Substitutions in a minibinder directed at a Stutzerimonas stutzeri ATPase

The target is an ATPase from Stutzerimonas stutzeri, possibly a single domain of the full protein. The site considered is a helical surface bearing nonpolar, polar and charged side chains.

Target sequence: MKIERFEDLIDWTRDTHRELSRCLRRSALRHEEQRAQWLLAYLADHEKALTSTIERVERHADPKALHTWVYDYVARNPVIRSQPCAMPYATMSVEEISRELFTIHNQVMDLYRSLARRAEIDGARELASDLLALESHETMRLAVQFNRVNEV

Starting sequence of the 65-residue minibinder: MTKEEFEKLLESSAEEWVEVYKKLSKKFPPHVADAFVELMIAYGKGILTAEEIVERFEEEVKKSS

Predicted structure:
């Protein structure tokens, strides 16, 4: 998939979270440890909710912002080439699952942070900032939940 | 900011957080807003106390002056 305009990037973001939700759900069904099963199911639900929120944001976004060229930002960020379901979540520990999810979300946050700082059009800057805020909220909620699951 | 205010932010809805982040980004330079997000994540992980977040955030604000 080629990402040239902001709408292409948002579509990629939505699809990434959607696919992640699906594979986390499948992995939850296969995992043998109860704590990991619960964490994977929780994460799957949150990725699905984030997918729906991103869809709503894109549907109501300013068309001028959506048509903004973003190719130069994509070329510098390796997360675009990552595959969301490459990890064997069904056999990973809670700690490994947590680290991978933070890695993915931090990379997506960095992507939108960079776009929000460099966008010249006010509407595009605001849209990028909104998406950064959505991703950061997900990361904050995940941090609380991972701490609770890892409670010793 | 108090511990109770930090906990309220961690429990906020996505819509509430977006509004908080917008206000933060208008008041402070981008790197300060980014630092606050990372401090909130660290708080959620249980790595930092509310007092440590305030101290580190004030340091970031001071650097931006």
């Amino acid at each position: 998939m080629k990402i040239e305009r902001f709408e292409d990037l948002i579509d990629w973001t939505r699809d990434t979270h959607r696919e992640l939700s699906r594979c986390l759900r499948r992995s939850a069904l296969r995992h043998e440890e109860q704590r990991a099963q619960w964490l994977l199911a929780y994460l799957a639900d949150h990725e699905k909710a984030l997918t729906s929120t991103i869809e709503r944001v894109e549907r109501h976004a300013d068309p001028k912002a959506l048509h903004t060229w973003v190719y130069d930002y994509v070329a510098r960020n390796p997360v675009i080439r990552s595959q969301p379901c490459a990890m064997p979540y069904a056999t990973m520990s809670v700690e490994e699952i947590s680290r991978e999810l933070f890695t993915i979300h931090n990379q997506v946050m960095d992507l939108y942070r960079s776009l929000a700082r460099r966008a010249e059009i006010d509407g595009a800057r605001e849209l990028a900032s909104d998406l950064l805020a959505l991703e950061s909220h997900e990361t904050m909620r995940l941090a609380v939940q991972f701490n609770r699951v890892n409670e010793v | 900011m108090t511990k109770e205010e930090f906990e309220k932010l961690l429990e906020s809805s996505a819509e509430e957080w977006v509004e908080v982040y917008k206000k933060l980004s208008k008041k402070f330079p981008p790197h300060v807003a980014d630092a606050f997000v990372e401090l909130m994540i660290a708080y959620g992980k249980g790595i930092l106390t509310a007092e440590e977040i305030v101290e580190r955030f004030e340091e970031e604000v001071k650097k931006s002056s």

All structures and effects on binding described here are computational predictions, not laboratory measurements. Each variant carries substitutions chosen by a script and is compared with the parent sequence, meaning the best design up to that point. The starting design is the first parent and has no reliably modelled position on the target.

(1) Consider A14G/D34A. Relative to the parent sequence, predicted affinity is lowered. Neither binder is placed reliably, so contacts cannot explain the result. Glycine may destabilize binder helix 2, and alanine removes a negative charge from helix 3, but the two effects are not separated.

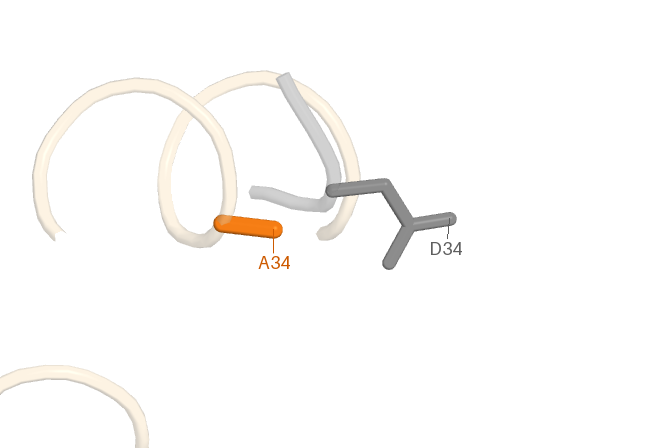
D34A, with the parent superposed on the variant's pose and no target residue near enough to draw; close-ups show old side chains in gray, new ones in orange and target residues in blue. Only one of the repeated predictions is pictured each time, with dashes for its possible hydrogen bonds; the description keeps to bonds found in a majority of the models.

(2) With the parent sequence as the baseline, K45A lowers computed affinity. A long, positively charged side chain in helix 3 shrinks to a methyl group. The binding geometry remains uncertain, so no lost interaction can be identified.

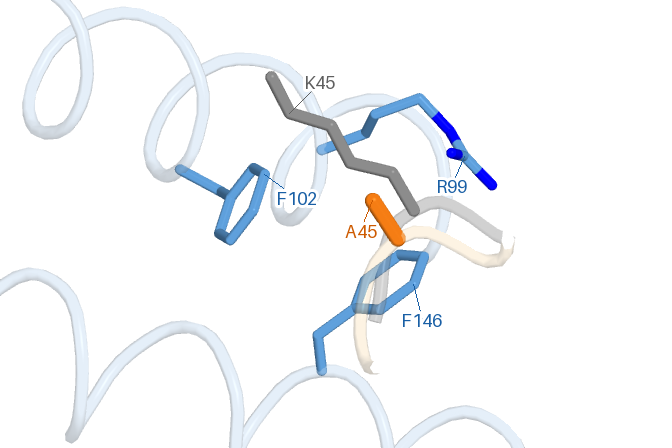
K45A near target R99, F102 and F146, with the parent superposed on the variant's pose.

(3) L10E/E11D, compared with the parent sequence, is predicted to reduce affinity. Helix 1 exchanges a hydrophobic side chain for a carboxylate, and the neighboring acid is shortened. Loss of nonpolar surface is a possible cause, though no dependable complex supports this.

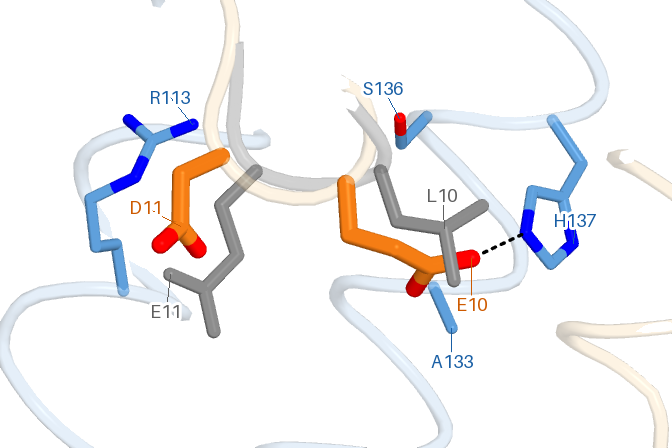
L10E/E11D near target R113, A133, S136 and H137, with the parent superposed on the variant's pose.

(4) Consider G44K, for which modelled affinity falls below that of the parent sequence. Lysine adds bulk and charge at a helix 3 position that had no side chain. Crowding is conceivable, but the binder's placement is unresolved.

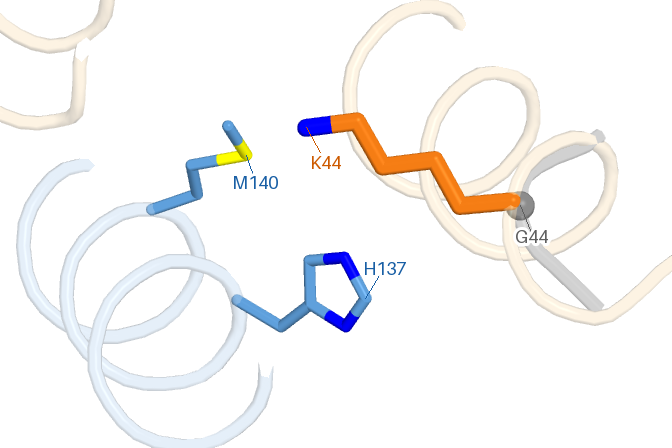
G44K near target H137 and M140, with the parent superposed on the variant's pose.

(5) Against the parent sequence, K22R/G44N lowers predicted affinity. The helix 2 substitution conserves charge, while G44 again acquires a side chain. Together with variant 4, this suggests little room at position 44, although reliable contacts are lacking and K22R may contribute.

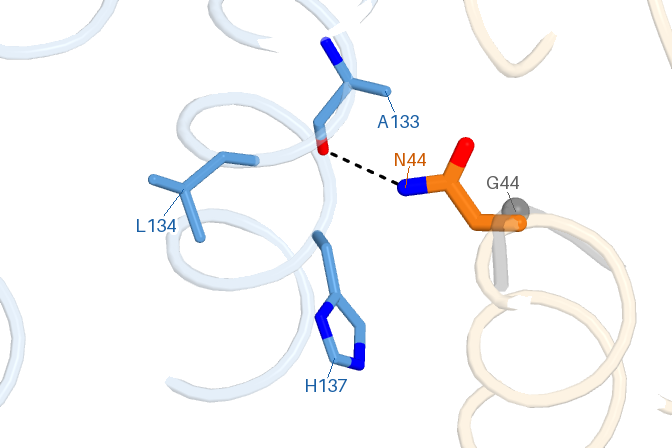
G44N near target A133, L134 and H137, with the parent superposed on the variant's pose.

(6) D34E/K45N is expected to reduce affinity relative to the parent sequence. Within helix 3, an acid gains a methylene group and a lysine becomes a shorter, neutral amide. The complex is too uncertain to explain the loss.

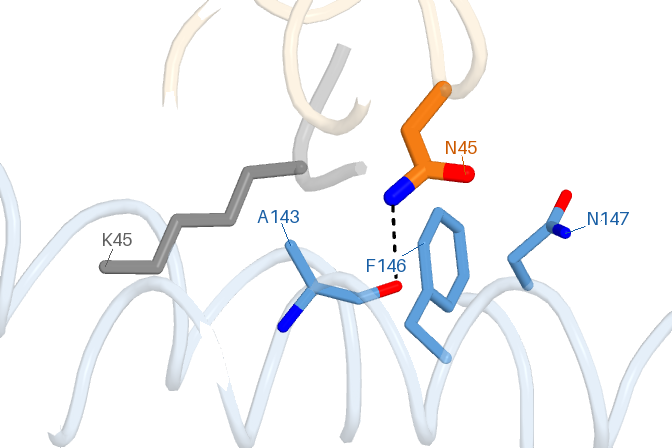
K45N near target A143, F146 and N147, with the parent superposed on the variant's pose.

(7) Consider S13Y/K22R. Computed affinity is lower than for the parent sequence. A bulky aromatic replaces serine in the loop before helix 2 and might disturb that turn, but no contacts can be trusted and neither substitution is tested alone. The starting design remains the parent.

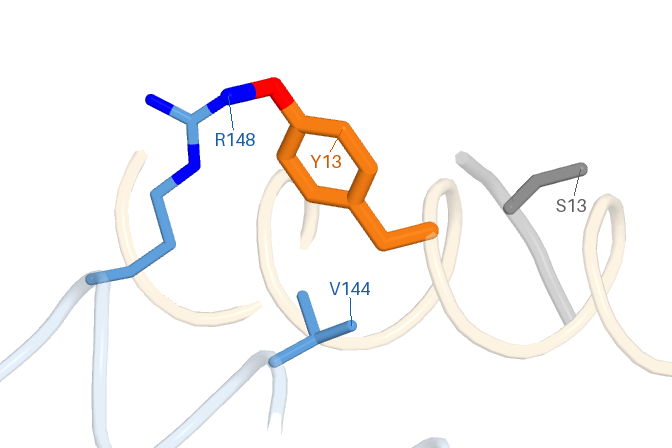
S13Y near target V144 and R148, with the parent superposed on the variant's pose.

(8) With the parent sequence as the baseline, A14P raises predicted affinity. The binder now adopts a defined position, in which P14 grazes target L134, H137 and R141. Such light contact suggests a conformational benefit: proline restricts the backbone and is well suited to the start of a helix, here helix 2. A14P is carried forward.

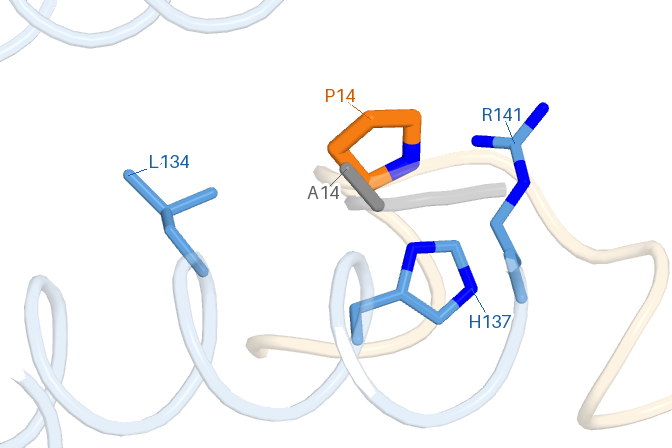
A14P with target L134, H137 and R141.

(9) W17F/K45A, compared with the parent sequence, is predicted to enhance affinity greatly. In helix 2, W17 lies against target A133, H137 and M140 and hydrogen-bonds to the A133 backbone. The smaller F17 gives up that bond and rests on S136, H137 and M140, while binder V18 gains contact with A133. In helix 3, K45 lies against target F102 and A143, whereas A45 only skims A143 and N147. Smaller side chains may let the helices seat better. Neither substitution can take sole credit, and K45A alone is unfavorable in the starting background. Both are carried forward.

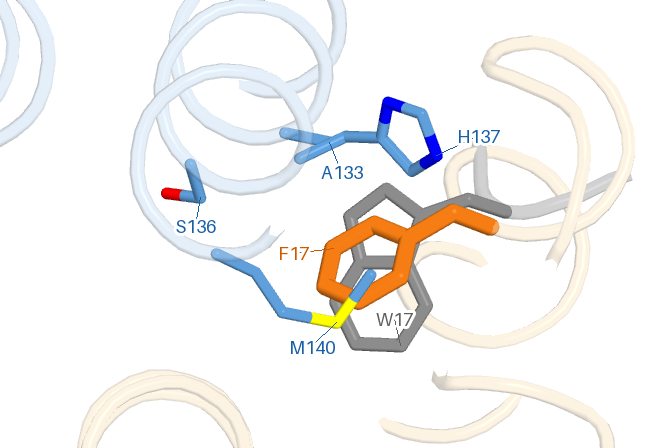
W17F with target A133, S136, H137 and M140.

(10) Consider P14A/A45L. Relative to the parent sequence, predicted affinity is sharply lowered. In the parent, P14 rests on target H137 and A45 lies at the edge of contact with A143 and N147; the variant has no dependable placement. Losing the proline's restraint is a plausible cause given variant 8, although the larger leucine may also interfere.

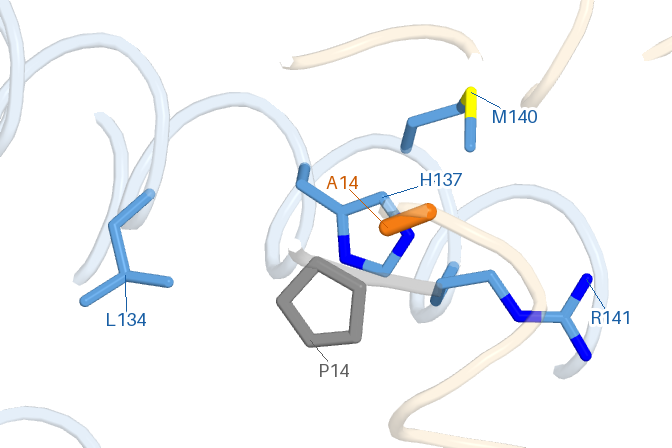
P14A with target L134, H137, M140 and R141, the variant being superposed on the parent's pose.

(11) Against the parent sequence, L9Q greatly lowers modelled affinity. L9, in helix 1, only brushes target M140. Q9 brushes both H137 and M140, and binder S12 gains a hydrogen bond to H137. These contacts do not explain the loss. Leucine may instead support the binder's own hydrophobic packing, which a polar amide would do poorly.

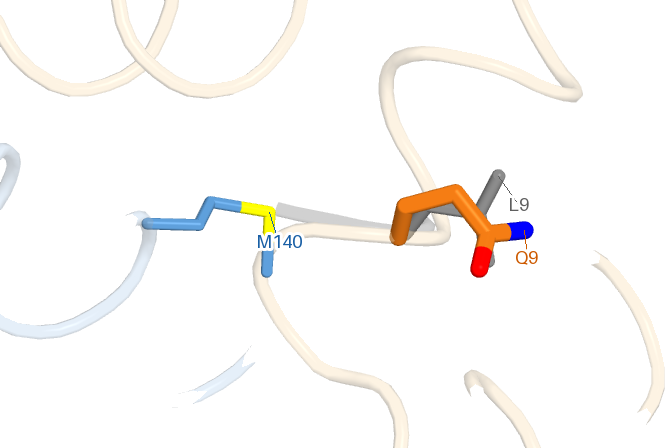
L9Q with target M140.

(12) Y21H is predicted to reduce affinity greatly compared with the parent sequence. Y21, in helix 2, spans target S129 and A133, whereas the smaller histidine retains only A133. Binder L10 also loses its contact with target M140 and its backbone hydrogen bond to R141, and F17 exchanges target S136 for A133. New contacts form between binder S12 and target H137 and between binder V18 and target D130, apparently without compensating. The tyrosine ring may help hold the whole interface in register.

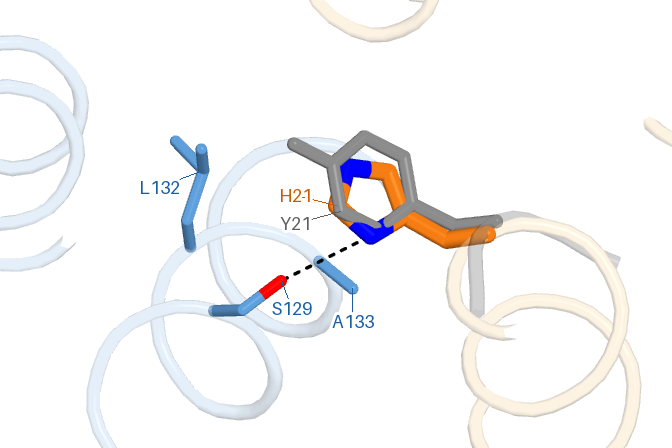
Y21H with target S129, L132 and A133.

(13) Consider P14A/V37A, for which computed affinity falls far below that of the parent sequence. In the parent, P14 meets target H137, and V37, in helix 3, meets target S136. The variant cannot be placed with confidence. This again fits a structural role for proline, but trimming valine may also leave a gap at the interface.

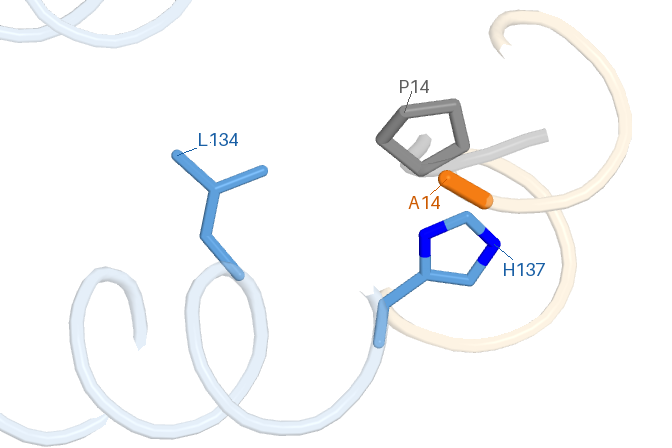
P14A with target L134 and H137, the variant being superposed on the parent's pose.

(14) With the parent sequence as the baseline, E11Q/Y21N strongly lowers predicted affinity. Neutralizing E11 in helix 1 removes its salt bridge to target R148, and N21 keeps target A133 but loses S129. As in variant 12, binder F17 shifts from target S136 to A133 and binder V18 reaches target D130. Binder L9 also gains a backbone hydrogen bond to target H137. The repeated shift suggests a need for a large side chain at position 21, though the lost charge pair may matter too.

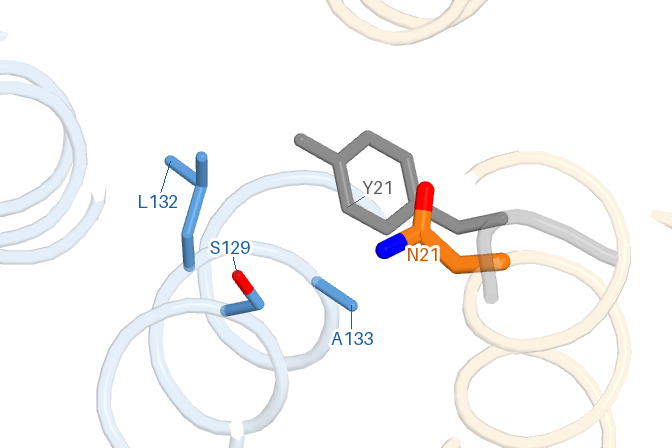
Y21N with target S129, L132 and A133.

(15) E38D/A45V, compared with the parent sequence, is expected to reduce affinity greatly. Both positions are in helix 3, where E38 has no persistent target contact and A45 lightly meets target A143 and N147. The variant's placement becomes uncertain. Aspartate and β-branched valine both favor helices less than the residues they replace, so a weakened helix 3 is one possible explanation.

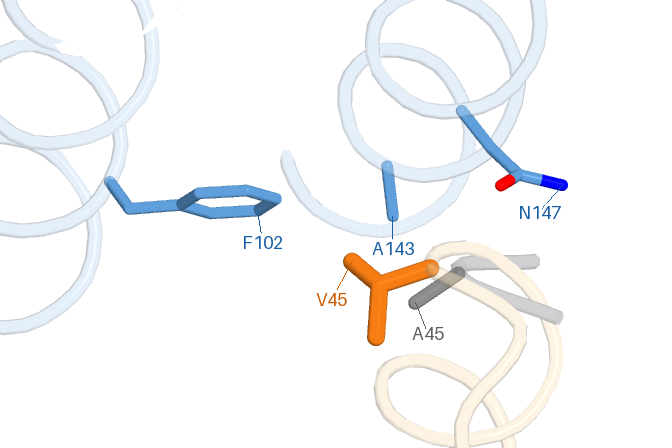
A45V with target F102, A143 and N147.

(16) Consider H31D/E38M. Relative to the parent sequence, predicted affinity is raised. H31, early in helix 3, has no lasting target partner, whereas D31 forms a salt bridge with target R117, and binder D34 gains contact with target R113. Position 38 makes no stable target contact as either glutamate or methionine. Charge complementarity with the arginines is the likelier explanation, but the substitutions are not tested separately. Both are carried forward.

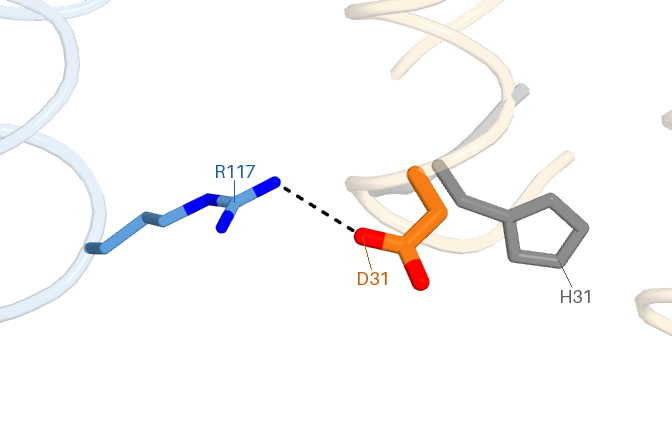
H31D with target R117.

(17) Against the parent sequence, E19A/E52Q keeps computed affinity near baseline. These positions, in helices 2 and 4, form no persistent target contacts before or after substitution, which may explain why their charges are dispensable. Binder Y21 loses its contact with target S129 at no evident cost, so that contact alone probably does not account for variants 12 and 14. The parent is retained.

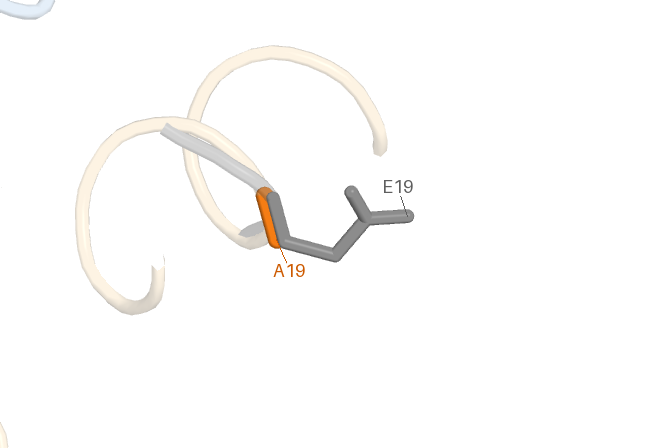
E19A, with no target residue near enough to draw.

The best design overall is variant 16, which carries A14P/W17F/H31D/E38M/K45A. It is predicted to bind far better than the starting design, and its interface is modelled with confidence.

Final sequence: MTKEEFEKLLESSPEEFVEVYKKLSKKFPPDVADAFVMLMIAYGAGILTAEEIVERFEEEVKKSS

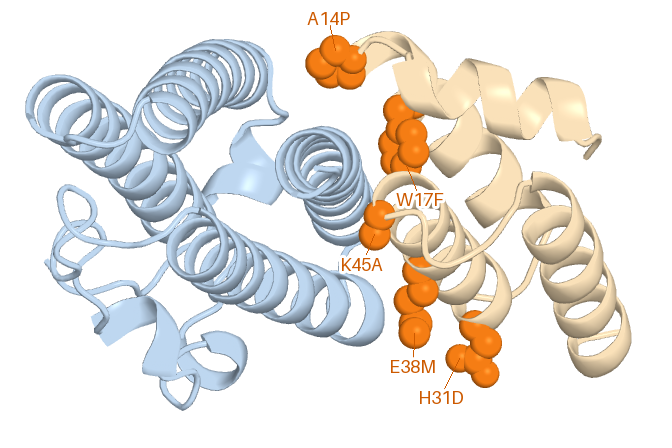
The final complex, with the target in pale blue, the binder in pale orange and side chains that differ from the start as orange spheres.

The predictions favor a binder with a hydrophobic center that covers target M140 and its helical neighbors. Binder L10, F17, M40 and I41 converge on M140, with L10 extending to target V144, F17 to S136 and H137, and I41 to M109 and T139. Binder V18 covers target A133 and L134, and V37 covers S136. Position 21, over target S129 and A133, appears to need a large aromatic such as tyrosine. Proline is preferred at position 14, against target H137, which also forms a backbone hydrogen bond with binder S12.

Around this center, the models favor complementary charges. Binder E11 pairs with target R141 and R148, E15 with R56, D31 with R117, and D34 with R113 and R117, while binder K22 pairs with target E126 and D130. These roles rest largely on the final model, since none is tested by a single substitution. The predictions argue against removing P14, making L9 polar or replacing Y21 with a smaller polar residue. More tentatively, they disfavor enlarging G44, tested only in the starting background, or A45, enlarged only alongside other substitutions.